# Mutating a nanobody against a bacterial four-helix bundle protein

The target, a four-helix bundle protein from bacteria: MTTSKYDLEDRAFNFAADVRLFCKNLTKSLINMDDIKQVIRSSGSVGANYIEANEPLGAKDFKMRLKIARKEAKESRYWLKLIKISSEIEEVNKIEELIQEATELNKILSSIINKAKD

The starting nanobody, numbered sequentially along its chain: EVQLLESGGGLVQAGDSLRLSCAASGRTSSTNTSGWFRQAPGKEREFVAAIIFIGGNTYYADSVKGRFTISRDNAKNTVYLQMNSLKPEDTAIYYCAARELMSPRFAGKPNYMDYWGQGTQVTVSS

A model of the two together, with the target as the first chain:
């Protein structure tokens, strides 16, 4: 065991919080409103499902919750890329930071899933 | 807009301690991460320590781990850097910085900071 499960909980929370902070400052439009709604949901779900994985009902439940968390990280990255296209963004570094963090969360979760055998 | 004001710098002897303060004013609710950077003469500004306000997680450069402690007084919007066992190599201008986002991946990179203080000099004589 190299990384505390609580370190990843905090990291997932920070990601979800940063998505909310970024979206709060966006000019909303008919084009980007649904994308924003979707990323708010998906970014929160990364951490929520990881929290559920830390209290599993069994080995299959642990891996299932991790796969759901990973799916939500991939989905968050997808919505962030769409928001980058659909929105007027003054600070491009901030949305690129979020896209990269979603990518890193996906990699971390994949590593944990691969180590969590049947 | 957030204003950051450092204080507590000075001249000390090797082995001494100092505490730096960074008082934030203005739209302080718009910042969620703060950190300390330092710049020695002829060198690039380097990361020292960072704190993420929600949760209180802290991060340190390897050169200061175990000697420096970053902390925050939430009520006063003030961030502290307790510097113990100071060395001549710690001599630098120390800058307080703050940012809106809280992901730690970029908290140690100067280009990702949103606000900067003017700096306070710390001189450690041997």
């Amino acid at each position: 065991m190299t990384t505390s499960k609580y370190d990843l909980e905090d990291r997932a929370f920070n990601f979800a919080a940063d998505v909310r902070l970024f979206c709060k400052n966006l000019t909303k439009s008919l084009i980007n409103m649904d994308d924003i709604k979707q990323v708010i949901r998906s970014s929160g779900s990364v951490g929520a499902n990881y929290i559920e994985a830390n209290e599993p009902l069994g080995a299959k439940d642990f891996k299932m919750r991790l796969k759901i968390a990973r799916k939500e990280a991939k989905e968050s990255r997808y919505w962030l890329k769409l928001i980058k296209i659909s929105s007027e963004i003054e600070e491009v570094n901030k949305i690129e930071e979020l896209i990269q963090e979603a990518t890193e969360l996906n990699k971390i979760l994949s590593s944990i899933i691969n180590k969590a055998k049947d | 807009e957030v204003q950051l004001l450092e204080s507590g710098g000075g001249l000390v002897q090797a082995g001494d301690s100092l505490r730096l303060s960074c008082a934030a004013s203005g739209r302080t609710s718009s910042t969620n991460t703060s950190g300390w950077f330092r710049q020695a003469p002829g060198k690039e500004r380097e990361f020292v320590a960072a704190i993420i306000f929600i949760g209180g997680n802290t991060y340190y450069a390897d050169s200061v781990k175990g000697r420096f402690t970053i902390s925050r007084d939430n009520a006063k919007n003030t961030v502290y850097l307790q510097m113990n066992s100071l060395k001549p190599e710690d001599t630098a201008i120390y800058y307080c910085a703050a940012r809106e986002l809280m992901s730690p991946r970029f908290a140690g990179k100067p280009n990702y900071m949103d606000y900067w203080g003017q700096g306070t000099q710390v001189t450690v004589s041997s």

All structures and binding effects here come from computation, not from experiment.

## 1. L101F

The first mutation replaces Leu101 in the binder's CDR3 loop with phenylalanine. The starting design has no reliable pose, so the leucine's contacts are unknown.

With L101F, the binder is predicted to grip the target better, and this variant becomes the working design. Phe101 nestles against the target's Asp18, Leu21, Phe22, Lys94, Glu97 and Leu98. Its broad ring probably fills a partly hydrophobic pocket between helices better than leucine does.

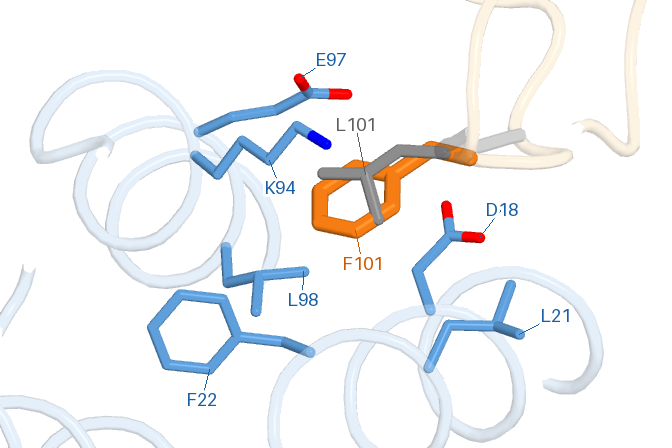
L101F beside target Asp18, Leu21, Phe22 and Leu98, with the old side chain gray, the new one orange and target residues blue. Each close-up shows one of several predicted models, with close polar atoms joined by dashes; the text counts only contacts that most of the models share.

## 2. S103R

Ser103, also in CDR3, makes a backbone hydrogen bond to the target's Asp18. Here it becomes arginine.

The model says S103R greatly weakens the interface, so it is dropped. No dependable pose emerges. Arginine might seem a natural partner for aspartate, but a long side chain may not fit where the backbone lies so close.

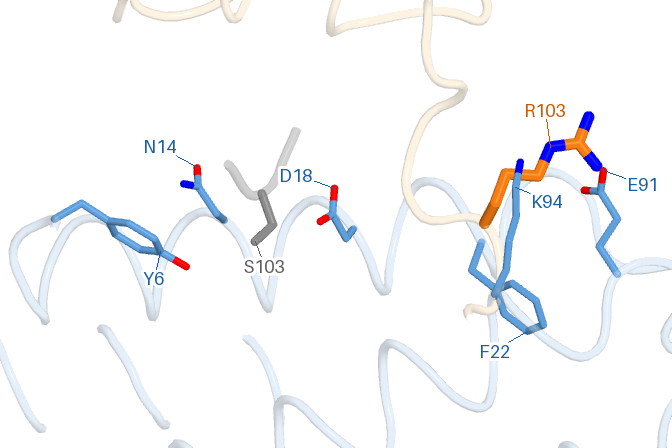
S103R overlaid on the earlier pose, with target Tyr6, Asn14 and Asp18.

## 3. N32R and F101K

Asn32 in CDR1 grazes the target's Leu21, while Phe101 fills the pocket. Both become positively charged.

With N32R and F101K, the binder is expected to hold the target far less firmly, and the working design stands. The placement becomes uncertain. Burying lysine's charge near the target's Phe22 and Leu98 is plausibly costly, though either mutation could contribute.

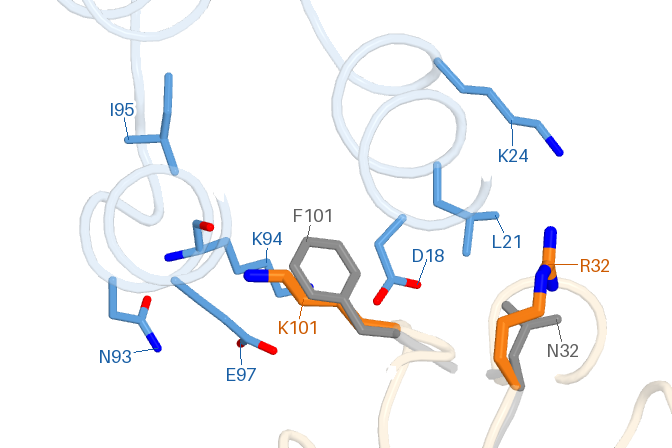
F101K and N32R overlaid on the earlier pose, with target Asp18, Leu21, Lys94 and Glu97.

## 4. S103E and R105H

This variant changes Ser103, the partner of target Asp18, and Arg105, a CDR3 residue near the like-charged target Arg11.

The binder with both mutations should bind far less avidly than the working design, so neither is kept. It has no convincing pose. Histidine could ease the repulsion from Arg11, but glutamate would bring bulk and negative charge close to Asp18.

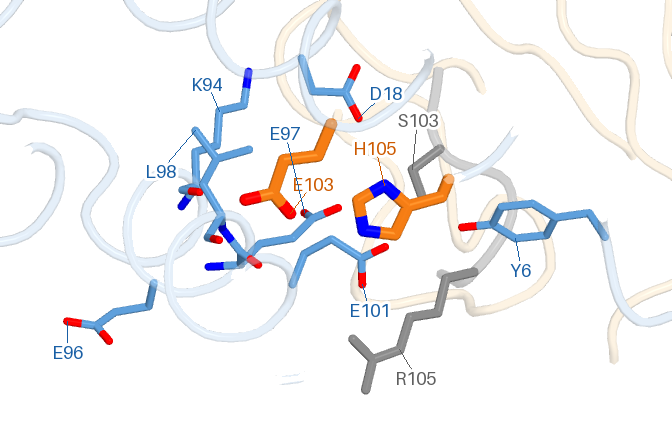
R105H and S103E overlaid on the earlier pose, with target Asp18, Glu97 and Glu101.

## 5. G108S

Gly108 in CDR3 has no lasting contact with the target. Serine adds a small polar side chain.

The model suggests that G108S leaves affinity about where it was, and glycine stays. Ser108 also makes no stable contact, which probably explains the indifference.

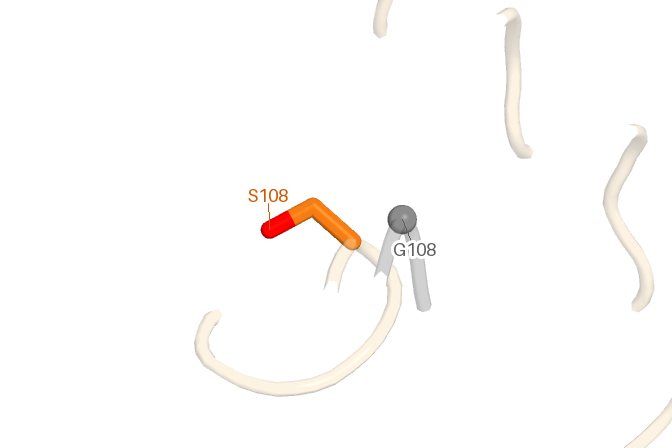
G108S, with no target residue close enough to draw.

## 6. F106L and Y112I

Two CDR3 aromatics become aliphatic. Phe106 rests on the target's Glu97 and Gln100, and Tyr112 brushes Glu97.

With F106L and Y112I, the binder is predicted to grip the target far worse, and both are discarded. The model cannot place it reliably. Flat rings may cover this helix surface better than branched chains, although the two losses cannot be separated.

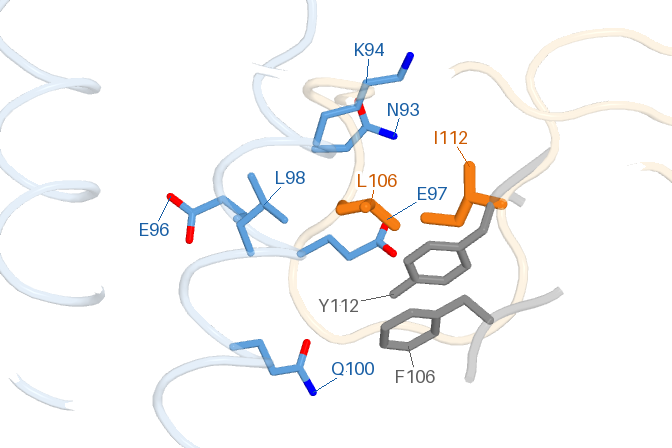
F106L and Y112I overlaid on the earlier pose, with target Glu97 and Gln100.

## 7. E100N and D114I

Two CDR3 acids become neutral. Both form salt bridges with the target's Lys94. Glu100 also touches target Leu21 and hydrogen-bonds to Asn25, while Asp114 lies near the like-charged target Glu91.

The model says the pair greatly weakens the interface, so the working design is unchanged. No clear pose remains. Removing both acids may leave Lys94 without a charge partner, but this says little about either mutation alone.

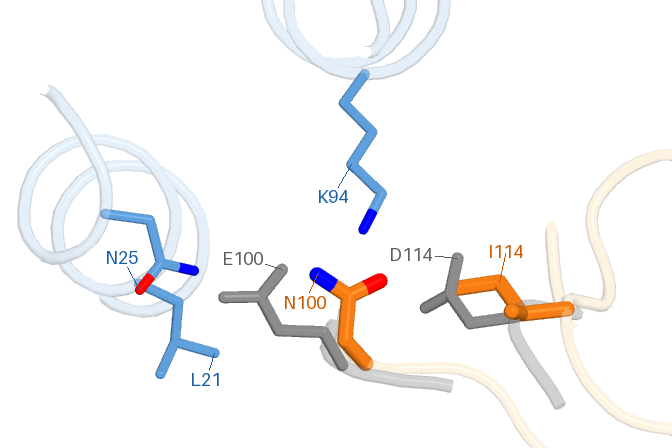
E100N and D114I with target Leu21, Asn25 and Lys94.

## 8. N32Q and F101L

Asn32, at the edge of target Leu21, lengthens to glutamine, and the pocket residue Phe101 returns to leucine.

With these mutations, the binder is expected to hold the target less firmly, and they are set aside. Like the starting design, it lacks a reliable pose. That points to the missing ring, with the role of Gln32 unresolved.

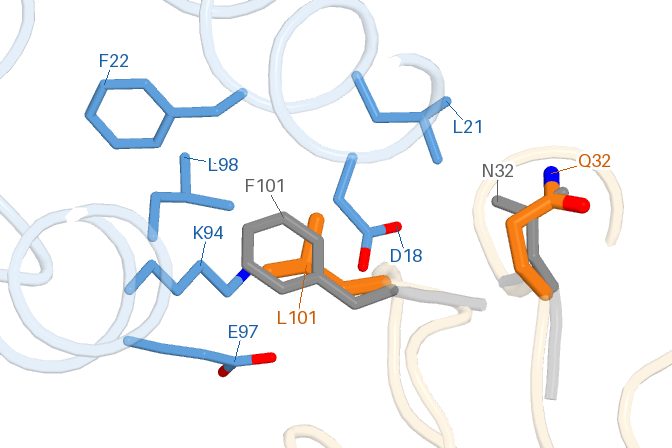
F101L and N32Q with target Leu21, Phe22 and Leu98.

## 9. S103K

Lysine replaces Ser103, whose backbone bonds to the target's Asp18.

The binder with S103K should bind far less avidly than the working design, so serine stays. The pose is again unresolved. Long side chains of either charge have now fared poorly here, which suggests limited room.

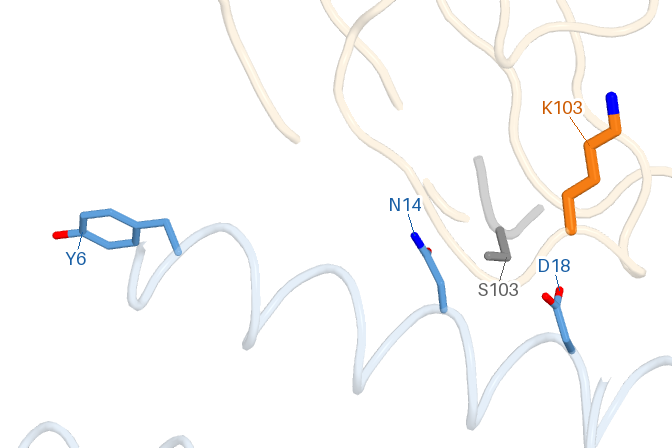
S103K with target Tyr6, Asn14 and Asp18.

## 10. F101Y and F106L

Phe101 in the pocket gains a hydroxyl, and Phe106, lying on target Glu97 and Gln100, becomes leucine.

The model suggests that the pair leaves affinity far lower than before, and neither is retained. There is no trustworthy pose to inspect. The hydroxyl may be hard to bury, but F106L also appeared in variant 6 and could account for the drop.

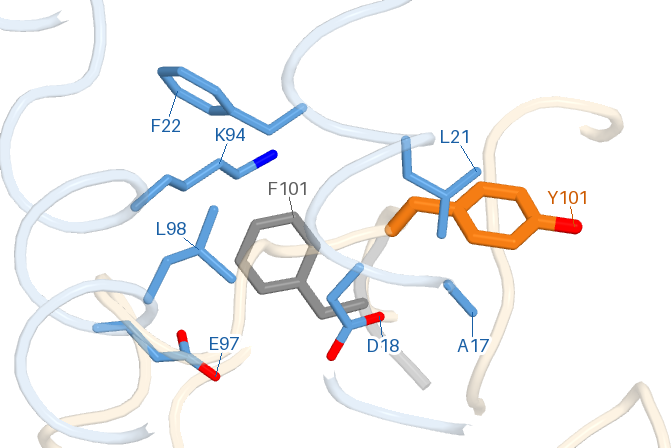
F101Y overlaid on the earlier pose, with target Asp18, Leu21, Phe22 and Leu98.

## 11. S103V

Ser103, bonded through its backbone to target Asp18, becomes the compact, branched valine.

With S103V, the binder is predicted to grip the target worse, so the mutation is dropped. Val103 keeps the backbone bond and adds packing against the target's Asn14 and Glu101, but the binder's Phe101 loses touch with target Leu21. Even modest bulk may shift the loop, so extra contacts need not help.

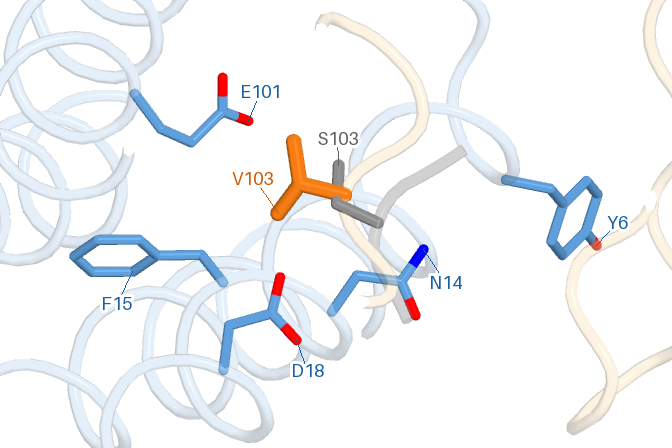
S103V with target Asn14, Asp18 and Glu101.

## 12. N32R and F101L

Arginine replaces Asn32, which skims target Leu21, and leucine replaces Phe101 in the pocket.

The model says this combination greatly weakens the interface, and it is not kept. Its pose is uncertain. The drop exceeds that of variant 8, which differs only at position 32, so arginine appears less suitable there than glutamine.

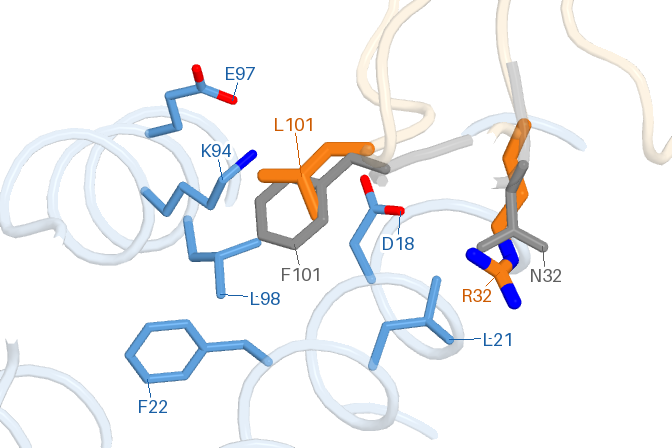
F101L and N32R with target Leu21, Phe22 and Leu98.

## 13. M102I and N111G

Both mutations fall in CDR3. Met102 touches the target's Ala17 and makes a backbone hydrogen bond to Asp18, while Asn111 has no persistent target contact.

With M102I and N111G, the binder is expected to hold the target more firmly, and this becomes the working design. Ile102 keeps methionine's contacts and also reaches target Asn14. Gly111 grazes target Asn93, and the binder's Tyr112 now settles onto target Glu97. Isoleucine may fit more snugly, or glycine may let the loop relax.

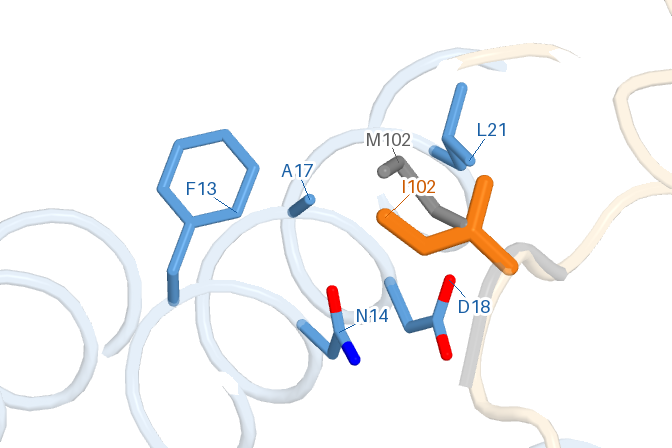
M102I with target Asn14, Ala17 and Asp18.

## 14. I102T

Ile102, lying against target Asn14 and Ala17, becomes threonine, which is also branched but polar.

The binder with I102T should bind about as avidly as the working design, which keeps isoleucine. Thr102 retains the backbone bond and the Asn14 packing, and adds hydrogen bonds to target Asn14 and Asp18. It loses Ala17, and the binder's Tyr112 no longer packs against Glu97. The polar gains seem to offset the lost packing.

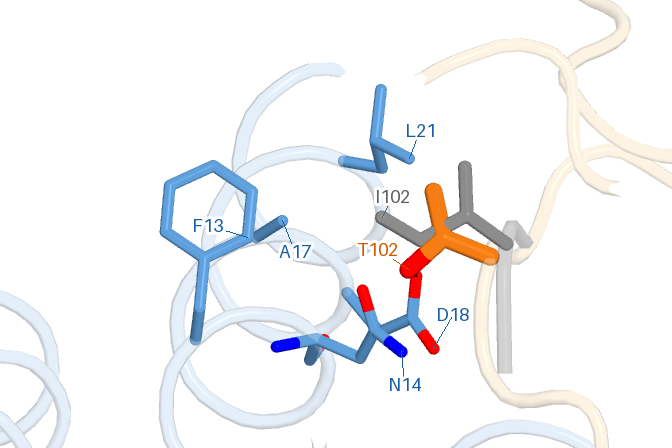
I102T with target Asn14, Ala17 and Asp18.

## 15. I102V and G111F

Ile102, on target Asn14 and Ala17, shortens to valine. Gly111, barely reaching target Asn93, becomes phenylalanine.

The model suggests that these mutations leave affinity lower than before, so both are dropped. Phe111 rests on Asn93 and makes a backbone hydrogen bond to it, and the binder's Phe106 regains contact with target Gln100. However, Val102 loses Ala17 without threonine's compensating bonds. That loss, or reduced flexibility at position 111, may outweigh the gains.

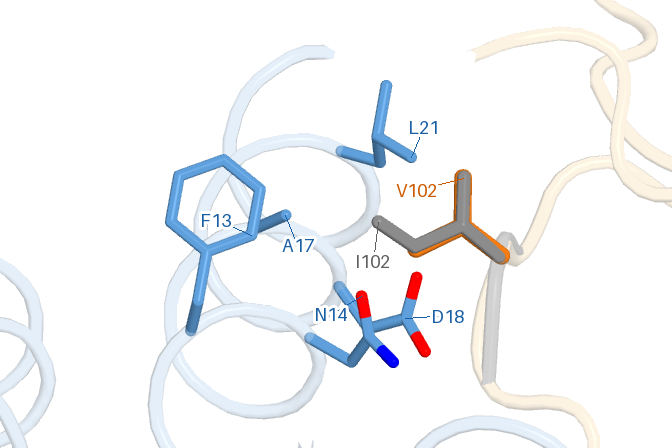
I102V with target Asn14, Ala17 and Asp18.

## 16. E100N

Glu100 becomes asparagine, this time with Asp114 intact. The glutamate touches the target's Leu21, hydrogen-bonds to Asn25 and forms a salt bridge with Lys94.

With E100N, the binder is predicted to grip the target better, giving a new working design. Asn100 trades those contacts for a hydrogen bond to Leu21's backbone. The binder's Asp114 now packs against Lys94, although its Arg99 also comes near that like charge. The shorter side chain may seat the loop better. This casts suspicion on D114I, or the loss of both acids, in variant 7, though the surrounding design has since changed.

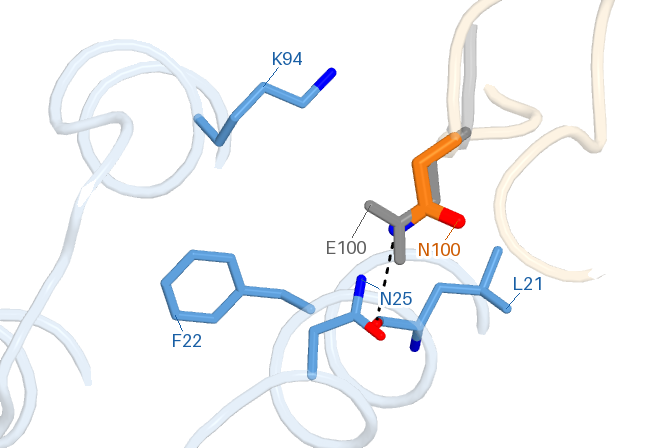
E100N with target Leu21, Asn25 and Lys94.

## 17. G55N and F106Y

Gly55 in CDR2, which has no regular target contact, becomes asparagine. Phe106, resting on target Glu97, becomes tyrosine.

The model says the pair strengthens the interface, and both are carried forward. Asn55 makes no lasting contact, and Tyr106 still lies on Glu97. A hydroxyl may suit this polar surface, but the contacts do not explain the gain or show which mutation supplies it.

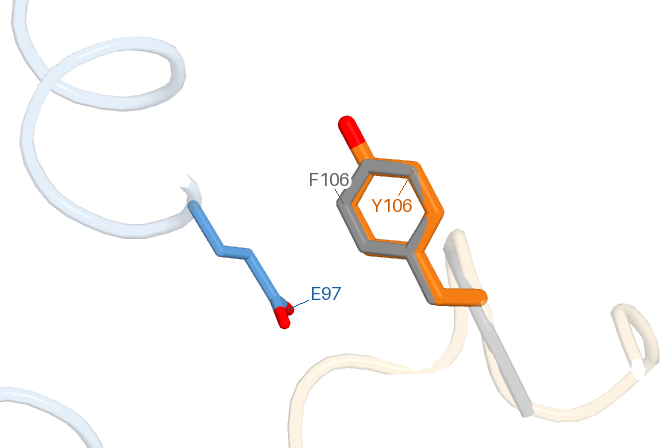
F106Y with target Glu97.

## What this target wants from a binder

The best design combines G55N, E100N, L101F, M102I, F106Y and N111G. It is predicted to bind far better than the start, with moderate confidence in the modelled interface.

Its sequence is: EVQLLESGGGLVQAGDSLRLSCAASGRTSSTNTSGWFRQAPGKEREFVAAIIFINGNTYYADSVKGRFTISRDNAKNTVYLQMNSLKPEDTAIYYCAARNFISPRYAGKPGYMDYWGQGTQVTVSS

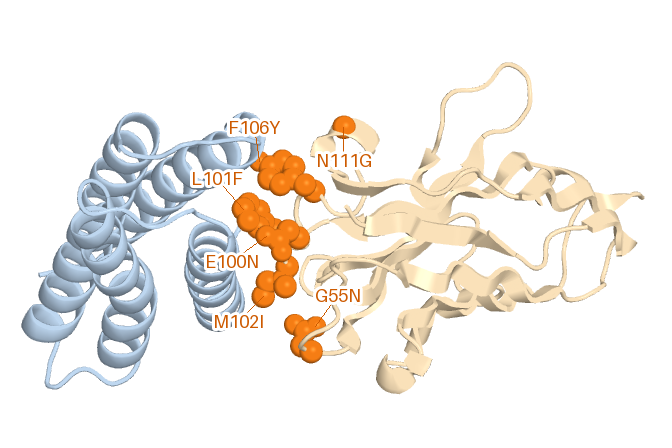
The final complex, with the target pale blue, the binder pale orange and side chains that differ from the start as orange spheres.

The predictions favor an interface carried by CDR3, with CDR1's Arg27 and Asn32 meeting target Asn25 and Leu21. At its center, they favor phenylalanine at binder position 101, against target Phe22 and Leu98. Isoleucine or threonine suits 102, and a small serine suits 103, both holding their backbones against target Asp18.

Around this core, the predictions favor asparagine at 100, an aromatic ring at 106 over target Glu97, and Asp114 paired with target Lys94. Gly111, Tyr112 and Asp114 are worth keeping, though none was tested alone. The changes to avoid are added bulk or charge at 103, loss of the ring at 101 and, less certainly, leucine at 106, arginine at 32 or the removal of every acid facing Lys94.